Scientist: How does a small helical protein grip a surface where greasy side chains lie among polar groups, positive charges and exposed loop backbone? That is the problem this site on an antibiotic biosynthesis monooxygenase from Actinomycetota poses.

The target sequence is: MSKIAVLAKLTTVDGKRDDAVSAFAPMFDHVRANEAGTLVYALHKDQNDANVLWFYELYDGQDSLTAHSGSDTMKSLQLKGLLAGRPELTMLDPAAAKGLDF

The starting binder is: SKLLDLMEEQLGDEKLAEEMEEAAIRIAPGFSEERLMASFLVFMQMFNMWRGNQESDEEDELSEEEIKELMKRDYKEYLEELVANQ

Backbone model:
């Protein structure tokens, strides 16, 4: 099974970045408890732009990406007022890693 | 098709899935089925995070049918951007 990687850039409303991090807590709880095929789900704050967050996501295959993307938790995230623009998601082919199995 | 089956499962609406599959094949005819499937899933993540969480009161009160029309429009725009960035 080919692993699937996603890099996501989220731009938050000024002053709302920490609130946005907190608003993803239910998603992290769900991923930790239920998504064995979500191999990495990592949220990062941009050091140079205080309104930018980065997700790195790694899935063991398309079925796991499907389960994550279509989960009730994803659909119910409470992000109103926190994002200043559409999330920018880029699909990536895993090529090489240290610390991940690919 | 695997793409149509995936769209039906995710959208819960056979007619919407057929319309979106038709649009995908028409707008992105050079994309493999696997690429269309993955890009659709990425689109769904973006749509669910953004559309349902804007501050607009008008969008909070949209009917189910109005949401489906927005999804079709946004999906076509997404595909057009992917093709343009080839």
């Amino acid at each position: 099974m080919s692993k699937i990687a996603v890099l996501a850039k989220l731009t938050t409303v000024d002053g709302k970045r920490d609130d946005a991090v907190s608003a993803f807590a239910p998603m992290f709880d769900h991923v930790r408890a239920n998504e064995a095929g979500t191999l990495v789900y990592a949220l990062h704050k941009d050091q140079n732009d205080a309104n930018v967050l980065w997700f790195y996501e790694l899935y063991d295959g398309q079925d796991s990406l499907t389960a994550h993307s279509g989960s009730d938790t994803m659909k119910s995230l409470q992000l109103k007022g926190l994002l200043a623009g559409r999330p920018e998601l880029t699909m990536l082919d895993p090529a090489a890693a240290k610390g991940l199995d690919f | 098709s695997k793409l149509l089956d995936l769209m039906e499962e995710q959208l819960g609406d056979e007619k919407l899935a057929e319309e979106m599959e038709e649009a995908a094949i028409r707008i992105a005819p050079g994309f493999s089925e696997e690429r269309l499937m993955a890009s659709f899933l990425v689109f769904m993540q973006m749509f669910n995070m953004w559309r349902g969480n804007q501050e607009s009161d008008e969008e909070d009160e949209l009917s189910e049918e109005e949401i489906k029309e927005l999804m079709k429009r946004d999906y076509k725009e997404y595909l057009e951007e992917l093709v343009a960035n080839q």

Colleague: Every structure and outcome here is computed, with binding judged from predicted interfaces and never measured. The binder's third helix makes most of the contact, running from the target's Q62 and M91 to its loop around K80. Each round is compared with the best design so far, the incumbent.

Scientist: The first round changes E to Q at position 34 and E to G at position 77. Is that harmful or helpful to the complex?

Colleague: Neither; it is predicted to be roughly neutral. The binder's E34, in the third helix, only grazes the target's Q62, and its E77, in the fourth, only grazes R86. Neither replacement makes a lasting contact, so little seems to be at stake. The starting design stays.

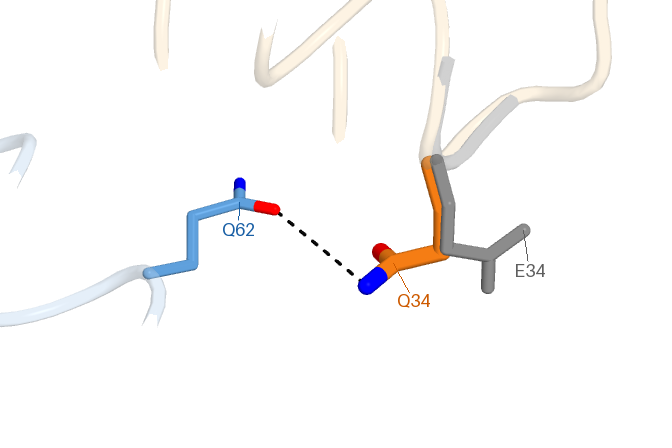
E to Q at binder position 34 beside Q62, with the old side chain gray, the new one orange and target residues blue. Only one of the repeated predictions is pictured each time, with dashes for its possible hydrogen bonds; only those that persist from model to model count as bonds in the text.

Scientist: Does M to Q at position 49 make a better binder than the incumbent?

Colleague: No, a poorer one in the prediction. The binder's M49 nestles among the target's F24, L79, P87 and L89. Glutamine keeps L79 and reaches the target's M74, but loses the rest. It is about as long as methionine, so the likely trouble is its polar amide, which gives up water for little return in a greasy pocket. Methionine stays.

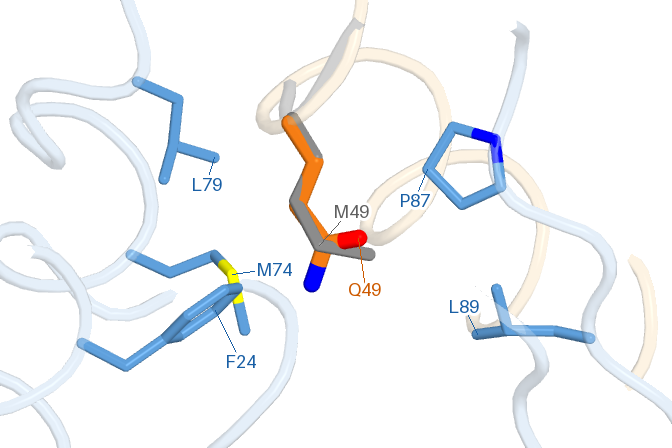
M to Q at binder position 49, with target residues F24, M74, L79, P87 and L89.

Scientist: Is binding better after N to S at position 53, or not?

Colleague: Predicted to be better, yes. Near the end of the third helix, the binder's N53 hydrogen bonds to the backbone of the target's L79 and K80. Serine gives up those bonds, lies against L79 and L83, and allows a backbone-to-backbone hydrogen bond with G81. The smaller side chain probably lets helix and loop fit more snugly, although the binder's L41 loses a backbone bond to the target's S69. This becomes the incumbent.

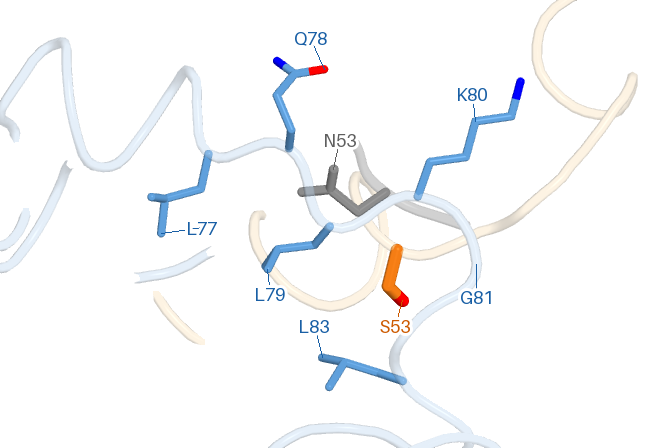
N to S at binder position 53, with target residues including L79, K80, G81 and L83.

Scientist: Is G to A at position 52, next door, harmful or helpful?

Colleague: Roughly neutral, by the prediction. The binder's G52 shares a backbone hydrogen bond with the target's K80. Alanine loses it and merely brushes L77, L79 and K80. Its greater liking for helices may offset that loss. Glycine stays.

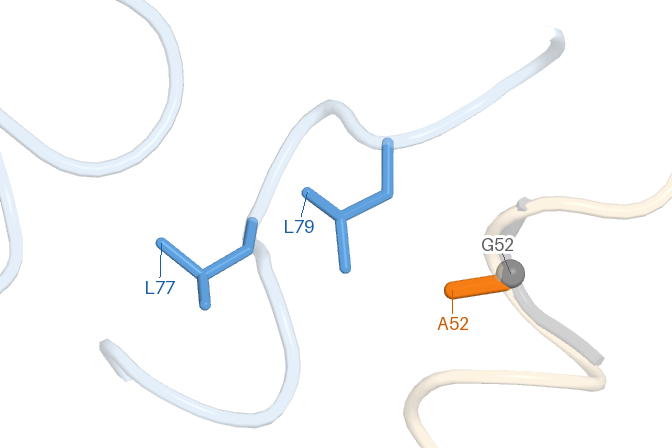
G to A at binder position 52, with target residues L77 and L79.

Scientist: Does D to M at position 74 give a better binder?

Colleague: Yes, it is modelled as the better binder. In the binder's fourth helix, D74 forms a salt bridge with the target's R86, whereas methionine rests against that arginine. An exposed salt bridge competes with water, and arginine also offers a hydrocarbon stem, so covering it may be worth more than pairing its charge here. Elsewhere, the binder's L41 regains its bond to S69 and its Q45 reaches H68, while its W50 slips off L83 and A84. The substitution is carried forward.

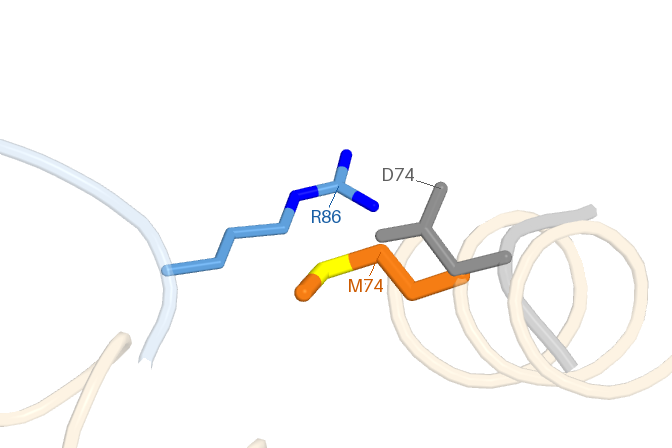
D to M at binder position 74, with target residue R86.

Scientist: On that new background, is binding better after G to A at position 52?

Colleague: Not better; the prediction is about unchanged. This time alanine keeps the backbone bond to the target's K80 and leans on L79. There seems to be room for a methyl group but no reward for it, so the incumbent stands.

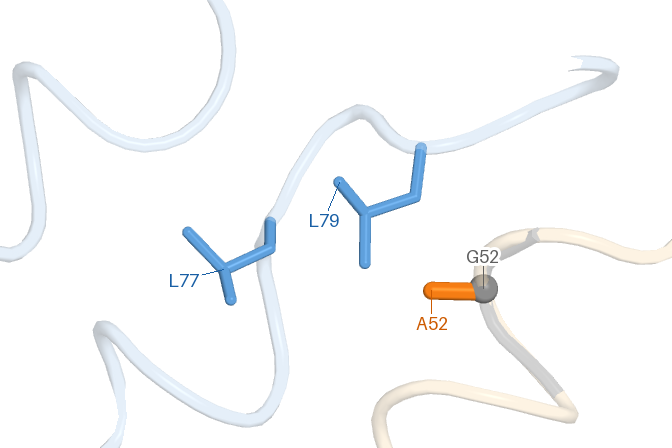
G to A at binder position 52, with target residues L77 and L79.

Scientist: Is A to V at position 38 harmful or helpful?

Colleague: Neither, as computed. Early in the third helix, the binder's A38 touches the target's M91, and valine adds I4. Meanwhile the binder's Q45 loses touch with the target's M74. That loss, or the poor fit of branched valine in helices, may cancel the extra hydrophobic contact. Valine is not kept.

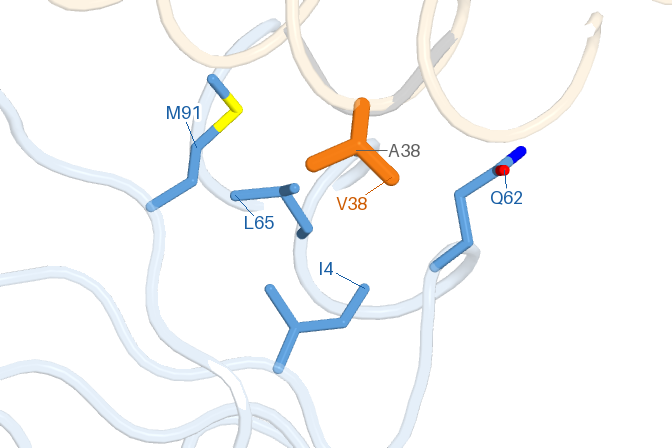
A to V at binder position 38, with target residues I4, Q62, L65 and M91.

Scientist: Do A to L at position 38 and M to Q at position 46 together make a better binder?

Colleague: Yes, the predicted binding improves. Leucine trades the target's M91 for I4 and Q62. The binder's M46 lies along the target's R86, P87 and L89; glutamine keeps R86 and L89 and hydrogen bonds to the backbone of P87. The binder's Q45 also gains a hydrogen bond to E57. Unlike at position 49, the new amide finds a partner, which plausibly helps, but neither substitution appears alone, so neither can claim the gain. Both enter the incumbent.

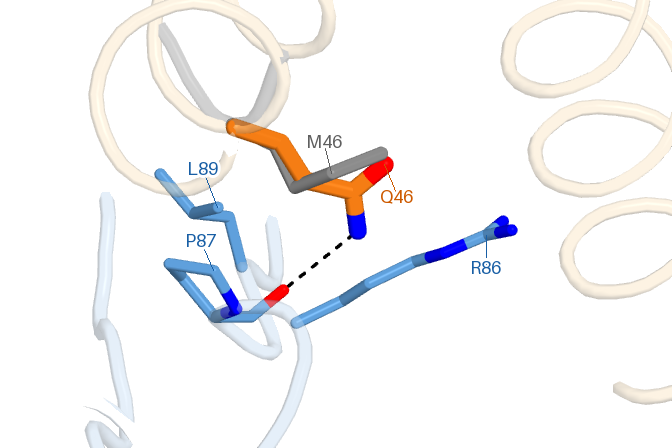
M to Q at binder position 46, with target residues R86, P87 and L89.

Scientist: Is binding better after I to K at position 25 with G to A at position 52?

Colleague: No, it is expected to stay about level. Position 25, in the binder's second helix, has no persistent contact with either side chain. Alanine keeps the bond to the target's K80 and meets L77 and L79, again without evident benefit. Neither is adopted.

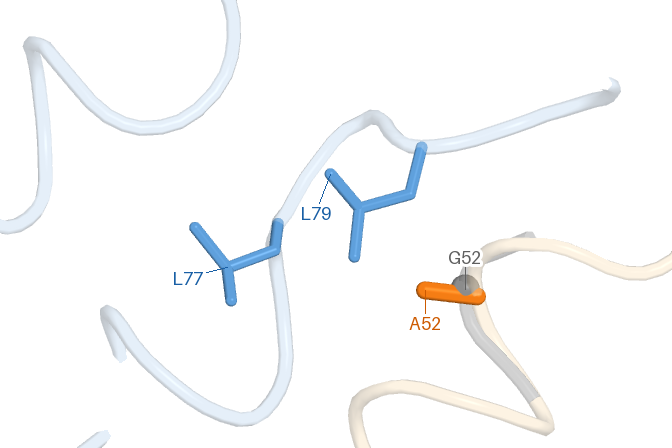
G to A at binder position 52, with target residues L77 and L79.

Scientist: Is K to A at position 2 harmful or helpful?

Colleague: Predicted to be roughly neutral. At the start of the binder's first helix, neither lysine nor alanine engages the target, so removing the charge presumably matters little. The incumbent remains.

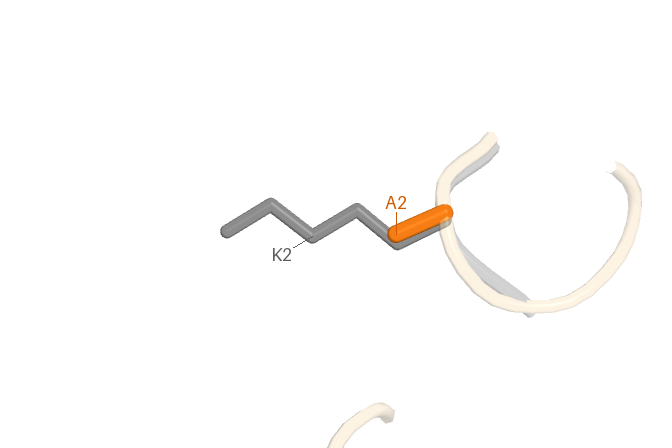
K to A at binder position 2, with no target residue near enough to draw.

Scientist: Do L to H at position 41 and W to Q at position 50 make a better binder?

Colleague: No, a far poorer one in the model. The binder's L41 sits against the target's L65 and T66. Histidine keeps those neighbours and hydrogen bonds to Q62, T66 and S69. The binder's W50 spreads across the target's L83, A84, G85 and R86, of which glutamine retains only R86. Between them, the binder's Q45 loses its hydrogen bonds to E57 and S69. Histidine's new bonds apparently cannot repay the loss of hydrophobic cover and the disturbance at Q45, though the blame cannot be divided between the substitutions. Both are dropped.

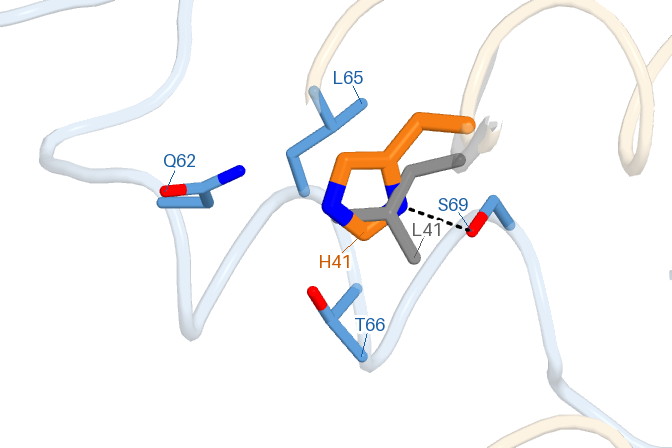
L to H at binder position 41, with target residues Q62, L65, T66 and S69.

Scientist: Is binding better after S to N at position 39 with G to A at position 52?

Colleague: Not better; about the same in the prediction. The binder's S39 touches the target's M91, which asparagine only skims, but the binder's L38 picks up that contact. Alanine again meets L77 and L79 and keeps the K80 bond. The binder's Q45 loses E57 and H68 with no clear penalty. The incumbent holds.

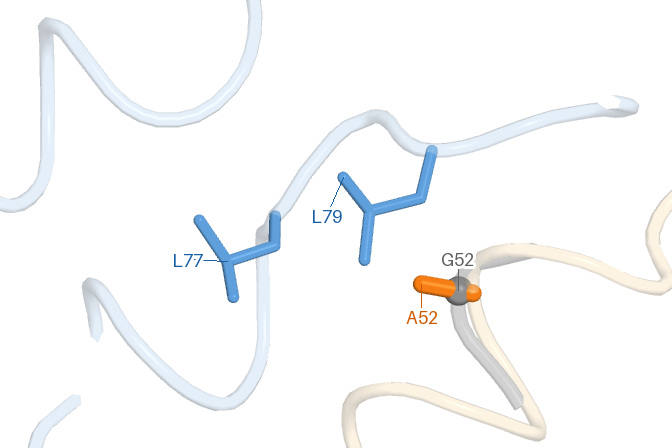
G to A at binder position 52, with target residues L77 and L79.

Scientist: Is S to N at position 39 harmful or helpful by itself?

Colleague: Neither, the prediction says. Asparagine again draws away from the target's M91 as the binder's L38 moves in, so the neighbour may be compensating. Serine stays.

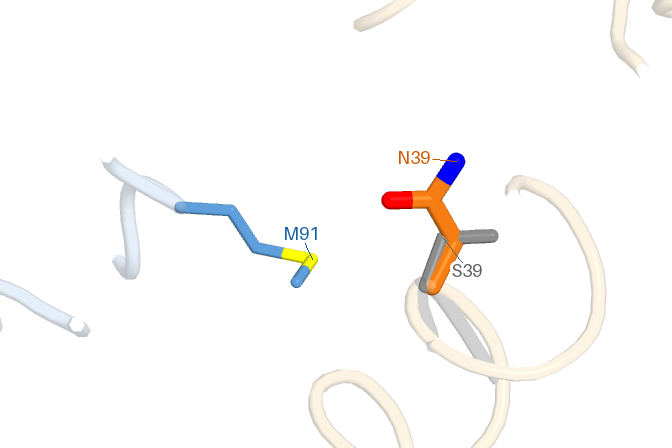
S to N at binder position 39, with target residue M91.

Scientist: And does G to A at position 52 alone beat this incumbent?

Colleague: No, their predicted binding is on par. The methyl group touches the target's L77 and L79, and the K80 bond survives. That bond uses only backbone atoms, which may be why either small residue serves. Glycine is retained.

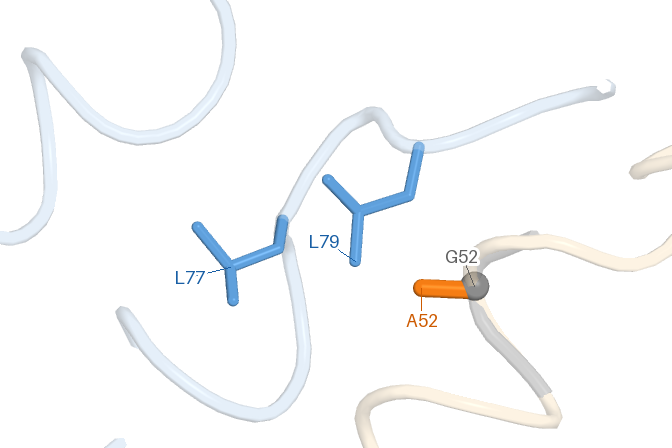
G to A at binder position 52, with target residues L77 and L79.

Scientist: Is binding better after R to E at position 73, or not?

Colleague: Not better; essentially unchanged as modelled. Although it adjoins the binder's M74 in the fourth helix, this position holds no target residue with either charge. The binder's R35 gains contact with the target's M91, to no apparent effect. Arginine stays.

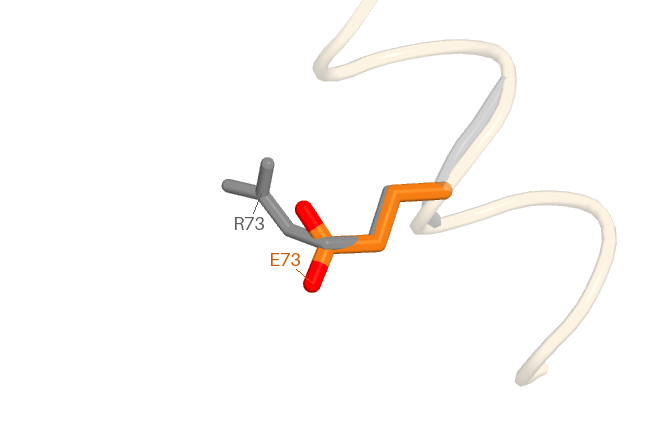
R to E at binder position 73, with no target residue near enough to draw.

Scientist: Are Q to F at position 10 and S to N at position 39 harmful or helpful together?

Colleague: Roughly neutral in the prediction. In the binder's first helix, Q10 skims the target's T66, G70 and K75, while phenylalanine settles against T66, S69 and G70. Asparagine again cedes M91 to the binder's L38, and the binder's Q45 loses E57 and H68. That small, rather polar patch may offer an aromatic ring little to bury. Neither substitution is kept.

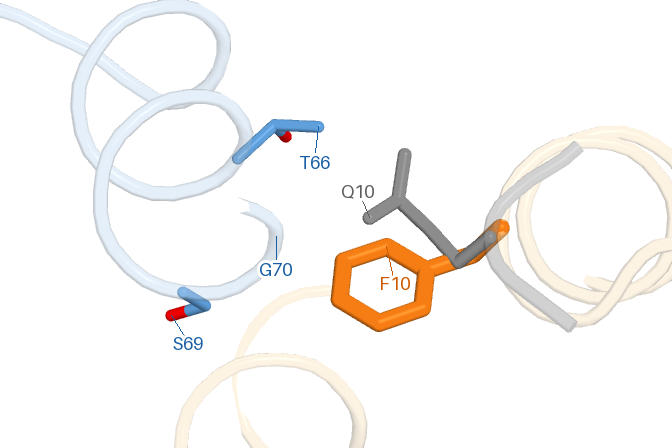
Q to F at binder position 10, with target residues T66, S69 and G70.

Scientist: Which design is best overall?

Colleague: The one carrying N to S at position 53, D to M at position 74, A to L at position 38 and M to Q at position 46. It is predicted to bind far better than the start, with a confidently modelled interface.

Its sequence is: SKLLDLMEEQLGDEKLAEEMEEAAIRIAPGFSEERLMLSFLVFMQQFNMWRGSQESDEEDELSEEEIKELMKRMYKEYLEELVANQ

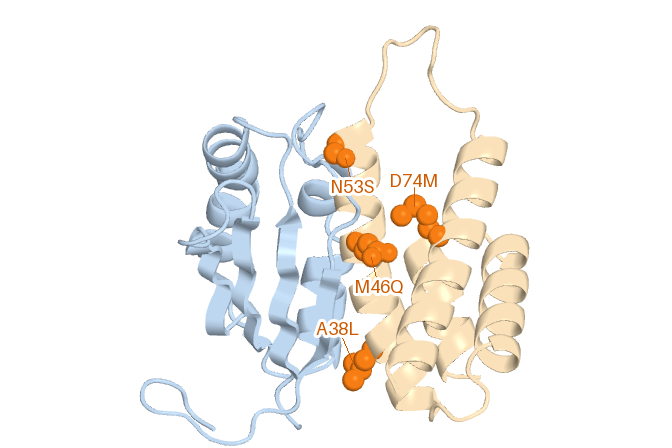
The final complex, with the target pale blue, the binder pale orange and side chains that differ from the start as orange spheres.

Scientist: So what does this target want from a binder?

Colleague: The predictions favor a helix with a hydrophobic face and well-partnered polar groups. The binder's M49 fills the pocket at the target's F24, L79, P87 and L89, its L41 covers L65 and T66, its V42 meets L89 and M91, and its W50 spans L83 to R86. Among them, its Q45 hydrogen bonds to E57, Y59 and S69. Leucine at binder position 38 and glutamine at 46 are favored as a pair. Small residues at binder positions 52 and 53 suit backbone pairing with the target's K80 and G81. Methionine at binder position 74 is preferred to aspartate against the target's R86, while the binder's E77 supplies a salt bridge there.

The predictions argue against glutamine at binder position 49, and against making 41 and 50 polar together, even when new hydrogen bonds appear. They offer little reward for changing residues that face away from the target or merely adding contact at the rim.